# Substitutions in an antibody Fv against a Roadblock/LAMTOR2 domain protein

The target is a Roadblock/LAMTOR2 domain-containing protein from the Terrabacteria group.

Target sequence: MERLATIIKGLKERAAASAALLTSADGLVLEAVDDTGLDMESLAAYAASSVMVSERMGEMTEFGAPETVVVFYRGHSLVISPLGPVVVVLVGADRTPAGALRMHLRRTAAELAGAVQDELQPPVTAGGLKADAPSPNGHKTTPSVKPA

Starting Fv, numbered sequentially along each chain: VH: DVQLQESGPSLVKPSQTLSLTCSVTGDSVILGIWSWIRKFPGNRLEYMGFVNILGFTRYNPSLKSRISITRDTSKNQYYLDLNSVTTEDTATYYCANGLTHYWGQGTLVTVSA VL: DIVLTQSPATLSVTPGNSVSLSCRASQSISKHLHWYQQKSHESPRLLIKYASTLMSGIPSRFSGSGSGTDFTLSINSVETEDFGMYFCQQRLQYPLTFGGGTKLEIK

Backbone model:
Amino acid sequence: MERLATIIKGLKERAAASAALLTSADGLVLEAVDDTGLDMESLAAYAASSVMVSERMGEMTEFGAPETVVVFYRGHSLVISPLGPVVVVLVGADRTPAGALRMHLRRTAAELAGAVQDELQPPVTAGGLKADAPSPNGHKTTPSVKPA
Amino acid sequence: DVQLQESGPSLVKPSQTLSLTCSVTGDSVILGIWSWIRKFPGNRLEYMGFVNILGFTRYNPSLKSRISITRDTSKNQYYLDLNSVTTEDTATYYCANGLTHYWGQGTLVTVSA
Amino acid sequence: DIVLTQSPATLSVTPGNSVSLSCRASQSISKHLHWYQQKSHESPRLLIKYASTLMSGIPSRFSGSGSGTDFTLSINSVETEDFGMYFCQQRLQYPLTFGGGTKLEIK
């Protein structure tokens, strides 16, 4: 974990990001370096979920695995990239270009992937989150139920 | 300000299904990650599982074949069903958000013949 | 599963004295260790996240330290309101697991 923390801190600094976050595929925070004061635990969970949605879209379209999810806000951006069993999140402030964030992430990817493989044995499993039964293609099951 | 409240029976017979409801206020069930946790007599806590914003679940392997966590987003509630209970399932059951920062008050469920 | 072992099981203390509670993990969890307090008839309350980060609203007499496998919760000058159960939790991987707890009681 120490190597991962160093890599994530370096990535945040080189990219001039407001925060850098490493999560497991199921949304647990593994490392975070944060200047924003945001709830990193909630961000991790939502980022992992956004990757899952993108994976489903890639399957449905047959385009394959997602490389990056970018979300633009007024004055901020998120760059979210799956990397094997983990997800990397960079937060951009002000007018930091998402392209610059993505470029620094790509340049760091091999070192980060190596550290993930070395330090996260055997616990973190890419795509290990099991679906309980989401409806395919927007079909919803009736929520008839339940006890009360 | 997020609040969670458990409801359901306090007594369940062996072999039946334990069914609990968590009512959520101050946040939307569809936009969150929601957990169940139980505390046994003797103070042992067990994380039971969660449901995420996409409706995917992950369960403690010790409970995998018996547990179901579901949601009703129109009622802003989520649920625990634990099948085939035994006296060893007697515990105080808590609902909590996925990060276990907000907890309900807990409800004692006794499994007894 | 990652096993967390808390010691001692019970700690008797006179108010005003300081105490330390131990939590040991069966494998390295880095700083992914969190501390909860549970008073009688209440739900658990998160005190400290990531081994050492004090949650908002928690008195500064609480502090946490440690990394890897050995973690400590310290309470400086215990007050009567501090008596109750204390649990550690790991959030490195699912299933999330808790320690067996330490009961802090009046001596």
């Amino acid at each position: 974990m120490e190597r991962l923390a160093t890599i994530i801190k370096g990535l945040k600094e080189r990219a001039a990001a407001s925060a850098a976050l490493l999560t497991s595929a199921d949304g647990l925070v593994l490392e975070a370096v944060d200047d924003t004061g945001l709830d990193m635990e909630s961000l991790a969970a939502y980022a992992a979920s956004s990757v899952m949605v993108s994976e489903r879209m890639g399957e449905m379209t047959e385009f394959g695995a997602p490389e990056t999810v970018v979300v633009f806000y007024r004055g901020h951006s998120l760059v979210i990239s799956p990397l094997g069993p983990v997800v990397v999140v960079l937060v951009g402030a002000d007018r930091t270009p998402a392209g610059a964030l993505r470029m620094h992430l790509r340049r760091t990817a091999a070192e980060l992937a190596g550290a993930v493989q070395d330090e996260l044995q055997p616990p973190v499993t890419a795509g290990g989150l099991k679906a309980d039964a989401p409806s395919p293609n927007g079909h919803k099951t009736t929520p008839s139920v339940k006890p009360a | 300000d997020v609040q969670l409240q458990e409801s359901g029976p306090s007594l369940v017979k062996p072999s039946q299904t334990l069914s609990l409801t968590c009512s959520v206020t101050g946040d939307s069930v569809i936009l969150g990650i929601w957990s169940w946790i139980r505390k046994f007599p003797g103070n042992r806590l067990e994380y039971m599982g969660f449901v995420n914003i996409l409706g995917f679940t992950r369960y403690n392997p010790s409970l995998k074949s018996r547990i179901s966590i579901t949601r009703d987003t129109s009622k802003n509630q989520y649920y625990l069903d634990l099948n085939s209970v035994t006296t060893e399932d007697t515990a105080t059951y808590y609902c909590a958000n996925g990060l276990t920062h907000y907890w309900g008050q807990g409800t004692l469920v006794t499994v007894s013949a | 599963d990652i096993v967390l072992t808390q010691s001692p099981a019970t700690l008797s203390v006179t108010p005003g004295n300081s105490v330390s509670l131990s939590c040991r993990a069966s494998q390295s969890i880095s700083k992914h260790l969190h501390w909860y307090q549970q008073k009688s008839h209440e739900s658990p309350r998160l005190l400290i996240k990531y081994a050492s980060t004090l949650m908002s609203g928690i008195p500064s007499r609480f502090s946490g330290s440690g990394s890897g496998t050995d973690f400590t919760l310290s309470i400086n000058s215990v007050e009567t309101e501090d008596f109750g159960m204390y649990f550690c939790q790991q959030r490195l991987q699912y299933p999330l697991t808790f320690g067996g707890g330490t009961k802090l009681e009046i001596k």

All structures and binding changes here are computed predictions rather than measurements.

## The light-chain loops and their heavy-chain partners

The first design makes VL R91K in CDR-L3, where the arginine forms a salt bridge with target E41. Relative to the starting Fv, the substitution seems to leave predicted complex formation unaffected. The pose shifts and the lysine only grazes target L28 and E41, so the bridge appears dispensable at this stage. The starting Fv remains the current lead.

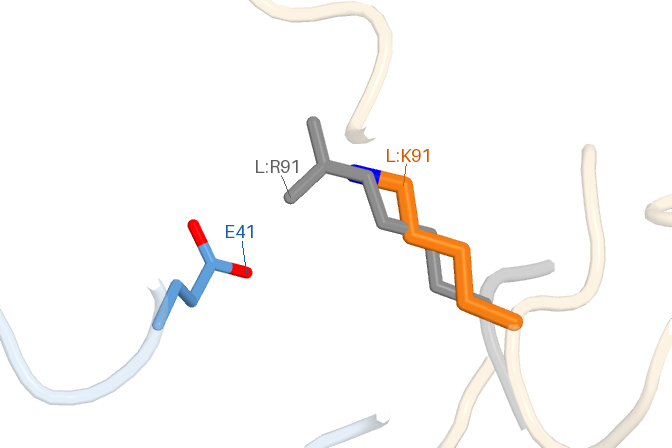
VL R91K near target E41, with the old side chain in gray, the new one in orange and the target in blue. These views use one predicted model apiece and draw its polar contacts as dashes; a bond that most other predictions lack is treated as absent in the text.

The next design combines VH T57R in CDR-H2 with VL H32D in CDR-L1. The threonine shares a backbone hydrogen bond with target K130, while the histidine rests on target L30 and hydrogen-bonds to the backbone of V29 and L30. Under these substitutions, the interface is predicted to weaken, and no reliable pose emerges. Aspartate may suit the nonpolar L30 poorly, though either change could be responsible.

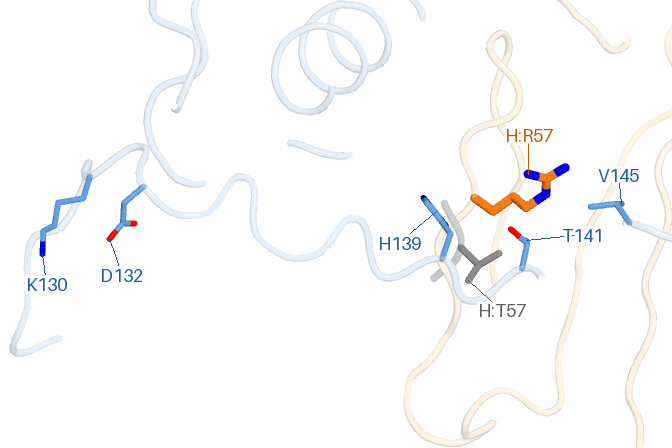
VH T57R with target K130, D132 and H139.

VH L31Y, in CDR-H1, replaces a leucine whose contact is a backbone hydrogen bond with target Y46. Its partner, VL Y94P, replaces a tyrosine lying against target D26 and L28. With both, the binder is expected to grip worse, and its placement is uncertain. Proline may distort CDR-L3 as well as removing the ring.

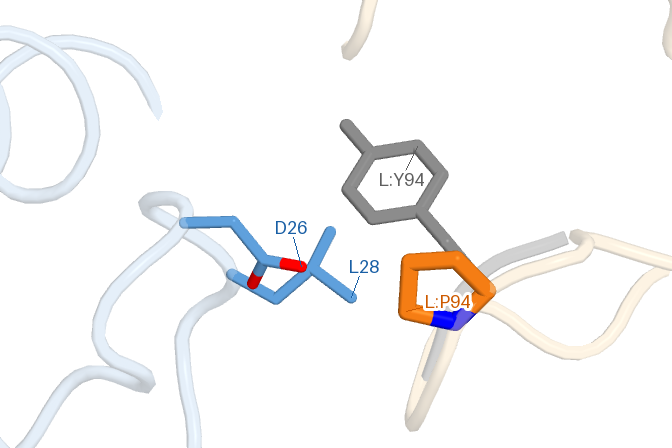
VL Y94P, laid onto the earlier design's pose, with target D26 and L28.

VL Y94F alters the same tyrosine, alongside VH G55E at a glycine that brushes target D132. Relative to the current lead, the pair seems to disfavor the modelled complex, whose geometry is unresolved. Repulsion from D132 and loss of the hydroxyl near D26 are both plausible causes.

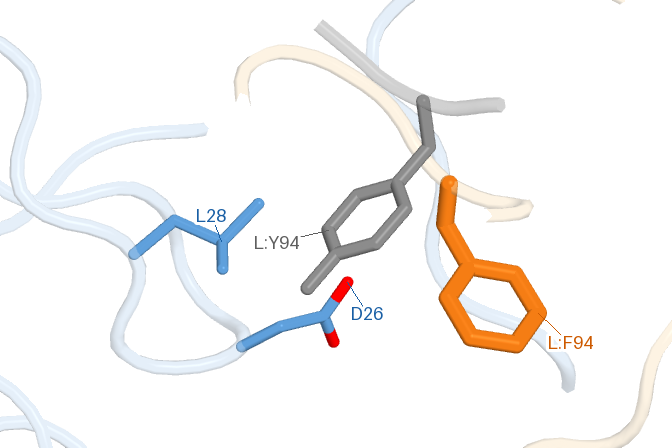
VL Y94F with target D26 and L28.

## The nonpolar contacts

VH L31I and VL L96I exchange leucines for their isomer, the first at the backbone bond with target Y46 and the second against target L28. The predicted interface becomes weaker, with no dependable pose. Since size and polarity are conserved, branching nearer the backbone may fit poorly at one of the sites.

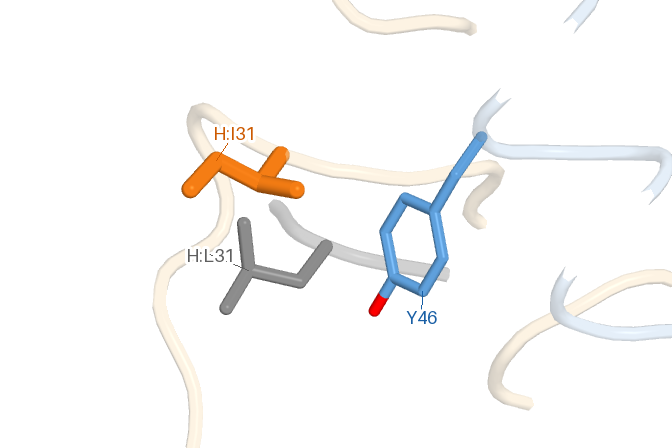
VH L31I with target Y46.

VH F56I replaces a ring that touches target M52, R56 and A131, and VL Y94F again alters the contact with target D26 and L28. This binder is predicted to grip worse. Its pose is too uncertain to show which substitution matters.

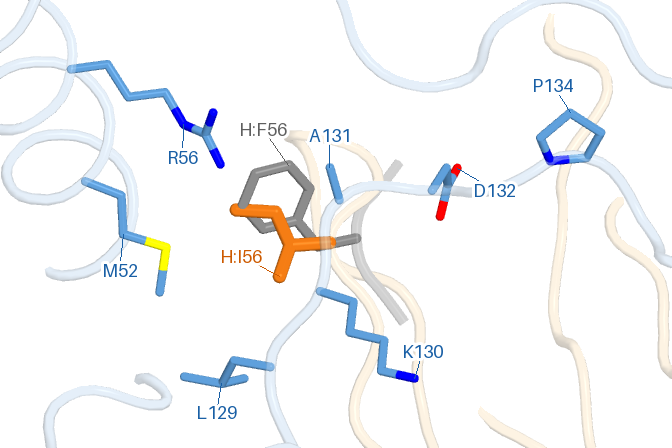
VH F56I with target M52, R56 and A131.

VL Y94F is next paired with VH I33R, at an isoleucine resting on target A45. Together they seem to disfavor complex formation in the prediction, again without a settled pose. Every design with Y94F has fared worse, which casts suspicion on it, but it is never tested alone.

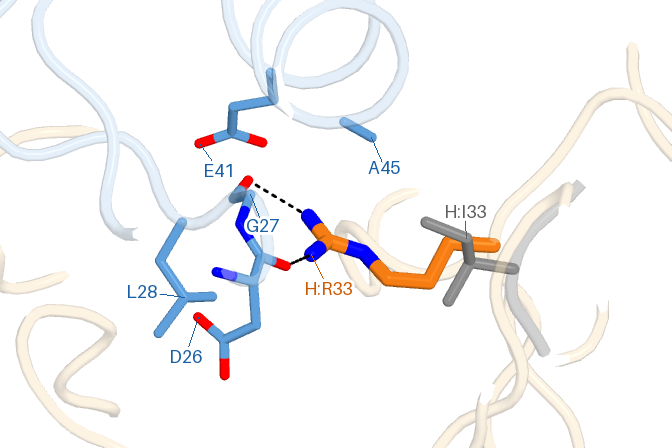
VH I33R with target D26, E41 and A45.

VL H32K changes the histidine bonded to the backbone of target V29 and L30, while VL L92M changes a leucine loosely touching target M1, L28 and L30. The interface is expected to weaken, and the binder cannot be placed reliably. Flexible side chains may hold this edge less well. The starting Fv is still the current lead.

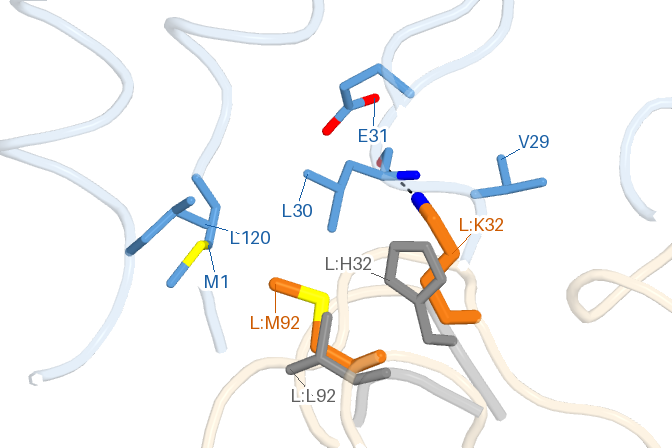
VL H32K and L92M with target M1, V29 and L30.

## The target helix and the D26 loop

VH N52Y replaces a CDR-H2 asparagine that only skims target S49 and M52, and VL Y94R replaces the tyrosine against target D26 and L28. With these substitutions, the binder is predicted to grip better, and the design becomes the current lead. VH Y52 lies against target A45 and M52 and hydrogen-bonds to S49 and the A45 backbone. VL R94 keeps the tyrosine's contacts and adds a salt bridge with target D26. Fuller coverage of the helix and charge pairing could each contribute. As the pose shifts, VH L31 settles against target Y46, while VH L54 leaves target M52, VL Y50 leaves target V29 and VL R91 loses its bridge.

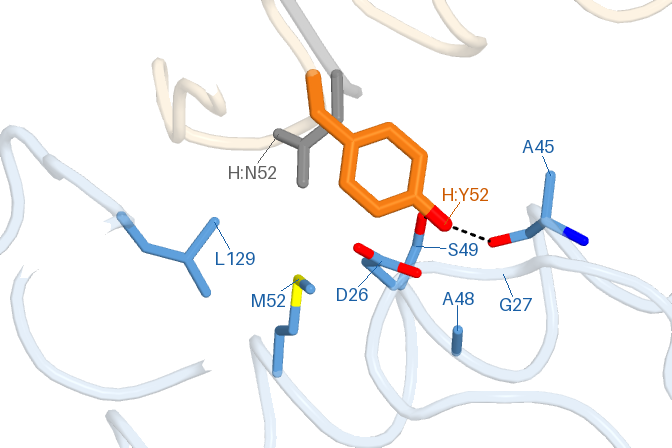
VH N52Y with target A45, S49 and M52.

VL R94K changes the arginine now bridging to target D26, and VL K49F changes a framework lysine at the fringe of target E41. Relative to the current lead, they seem to disfavor the predicted complex strongly, leaving no credible pose. Lysine may not reproduce arginine's bonding geometry, and phenylalanine removes a positive charge near an acid.

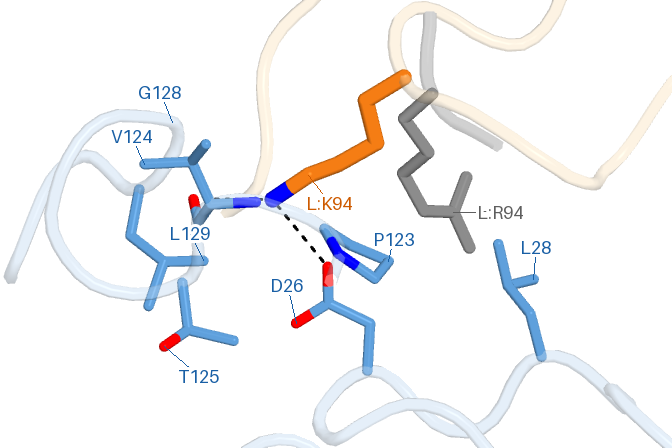
VL R94K with target D26 and L28.

VH I53Q replaces an isoleucine against target S49, and VH F56W enlarges the ring touching target M52, R56, L129 and A131. The modelled interface becomes much weaker and its arrangement indeterminate. Lost nonpolar contact or crowding by tryptophan could explain this, and neither substitution is kept.

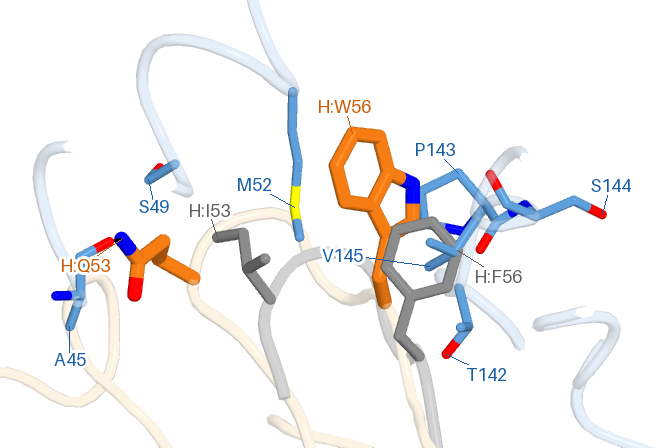
VH I53Q and F56W with target A45, S49 and M52.

VH I33Y changes an isoleucine that now only grazes target D26 and A45. It comes with VL Y50F in CDR-L2, whose tyrosine touches and hydrogen-bonds to target E41. The binder is expected to grip better, and both substitutions enter the current lead. VH Y33 rests against target D26 and A45 and bonds to the D26 backbone, while VL F50 contacts target V29 and E41. In the shifted pose, VH I53 gains target M52 and V53, VH P61 meets target L129, and VH T57 loses its backbone bond. The new tyrosine plausibly fills space between loop and helix, although its effect is not isolated.

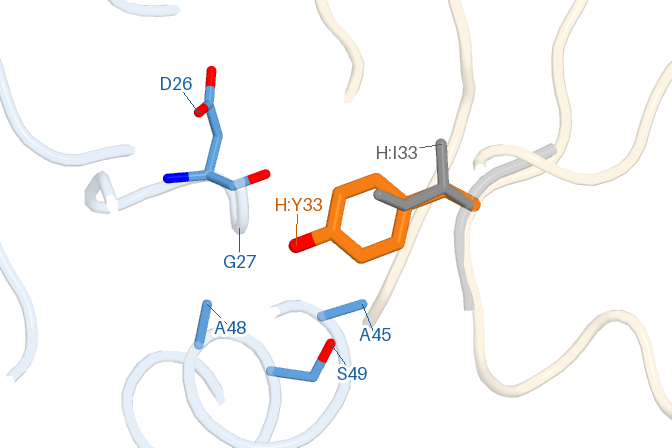
VH I33Y with target D26 and A45, the old binder laid onto the new pose.

## The acidic patch at E41 and the interface rim

VL K49Q neutralizes the lysine lying just within reach of target D39 and E41. It seems to disfavor the modelled complex and is not retained. The glutamine hydrogen-bonds to E41, but the pose shifts, VL H34 loses its own bond to that glutamate and VH P61 leaves target L129. A positive charge probably suits this acidic patch better than a neutral donor.

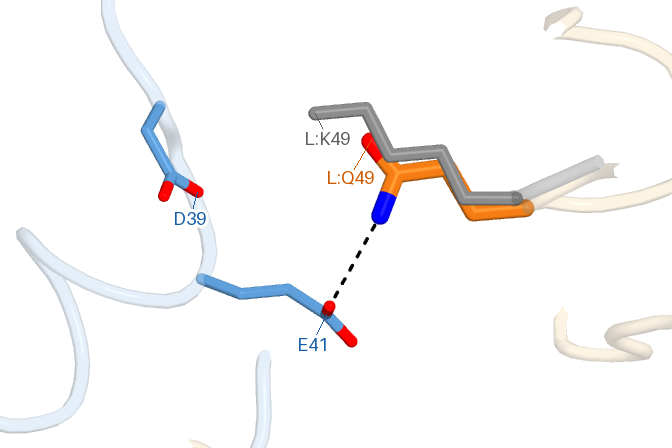
VL K49Q with target D39 and E41.

VH F56K replaces a ring whose contact has narrowed to target M52. Under this substitution, the interface is predicted to strengthen, giving a new current lead. The lysine still lies against M52, while the pose shifts and VH R58 and P61 lose contact with target L129. These contacts do not explain the gain, but an aromatic ring appears unnecessary here.

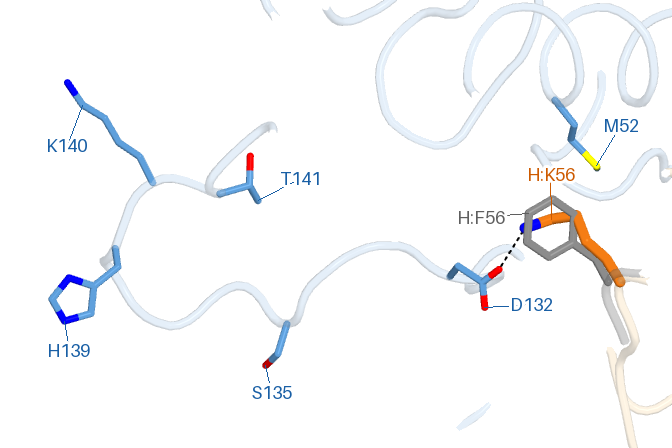
VH F56K with target M52, D132 and H139.

VL H34A truncates the CDR-L1 histidine that hydrogen-bonds to target E41. The binder is predicted to grip worse, so the histidine stays. Alanine makes no steady contact, although the shifted pose brings VH L31 against target Y46. As with VL K49Q, the decline accompanies loss of the histidine's bond, suggesting that it helps anchor the glutamate.

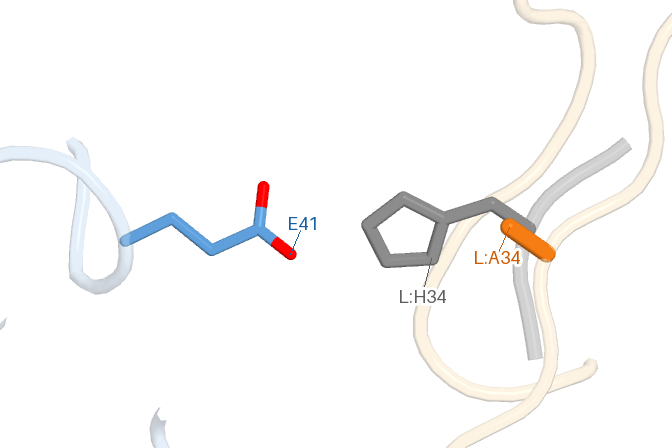
VL H34A with target E41.

VH G98E adds a side chain at a CDR-H3 position with no steady contact, and VL H32N replaces the histidine that touches target L30 and bonds to its backbone. The pair seems to favor complex formation in the prediction and is carried forward. In a shifted pose, the asparagine keeps the backbone bond without the packing, and the new glutamate merely brushes target E41. The contacts offer no clear reason for the improvement.

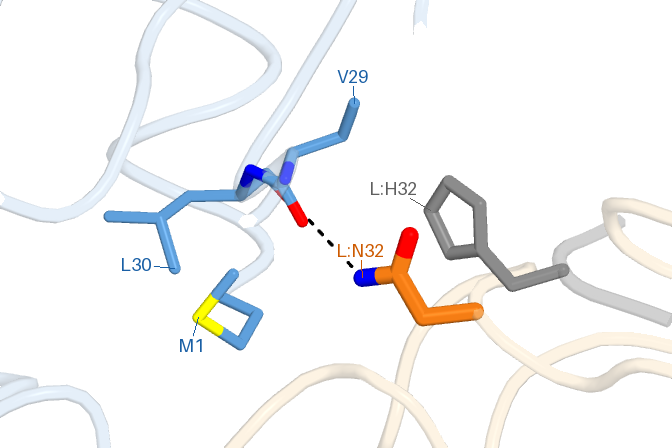
VL H32N with target M1, V29 and L30.

VL R91E reverses the charge of an arginine that is again bridged to target E41, while VL L92V shortens a leucine resting on target M1 and L30. The interface is predicted to become much weaker. The glutamate sits close to E41, and the valine only skims target M1, L28 and L30. The pose shifts and VL H34 loses its bond, though VH H101 gains contact with target E41 and VL N32 bonds to the target V29 backbone. Repulsion is a likely cause, perhaps compounded by looser packing.

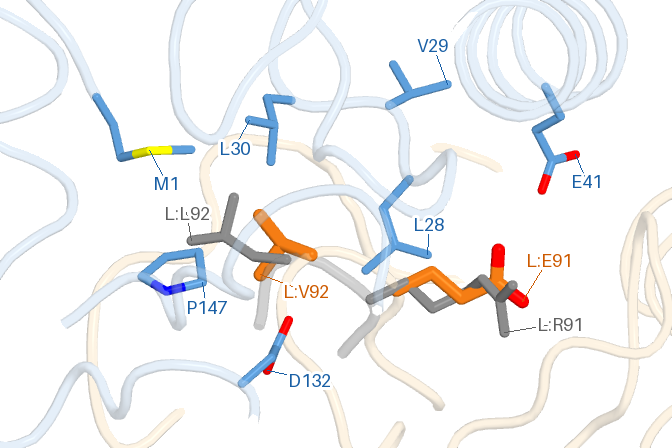
VL R91E and L92V with target M1, L30 and E41.

## What the target asks of a binder

The best design carries VH I33Y, N52Y, F56K and G98E with VL H32N, Y50F and Y94R. Its modelled interface is confident, and it is predicted to bind far better than the starting Fv.

Final sequence: VH: DVQLQESGPSLVKPSQTLSLTCSVTGDSVILGYWSWIRKFPGNRLEYMGFVYILGKTRYNPSLKSRISITRDTSKNQYYLDLNSVTTEDTATYYCANELTHYWGQGTLVTVSA VL: DIVLTQSPATLSVTPGNSVSLSCRASQSISKNLHWYQQKSHESPRLLIKFASTLMSGIPSRFSGSGSGTDFTLSINSVETEDFGMYFCQQRLQRPLTFGGGTKLEIK

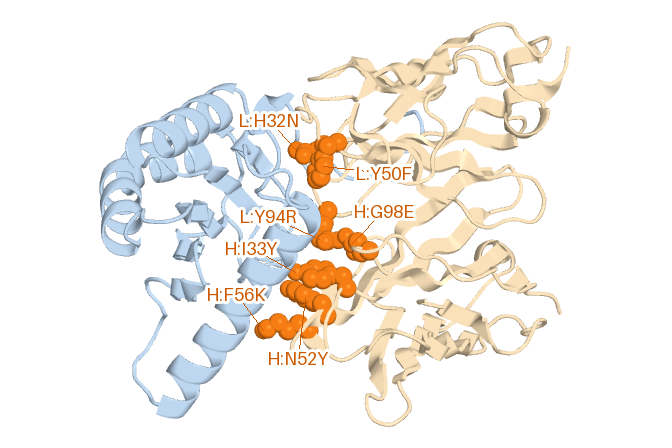
The final complex, with the target in pale blue, the binder in pale orange and side chains that differ from the start as orange spheres.

The predictions favor positive charges and hydrogen-bond donors facing the target's acids. Target E41 engages VL H34, K49 and R91 and VH H101, with VL K49 also bridging to target D39. Target D26 pairs with arginines at VH 58 and VL 94.

Between the D26 loop and the helix, they favor tyrosines at VH 33 and 52, offering both rings and hydroxyls. Nonpolar surface covers the helix, with VH I53 against target S49, M52 and V53, and VH L99 against target A45 and Y46. Lysine is preferred to phenylalanine at VH 56. Along target L28 to L30, VL F50, L92 and L96 supply packing and VL N32 a backbone hydrogen bond.

The predictions discourage neutralizing VL K49, truncating VL H34 and, less certainly, placing an acid at VL 91. That last substitution, like most here, is tested only in a pair, so the single substitutions at VL 34, VL 49 and VH 56 give the firmest guidance.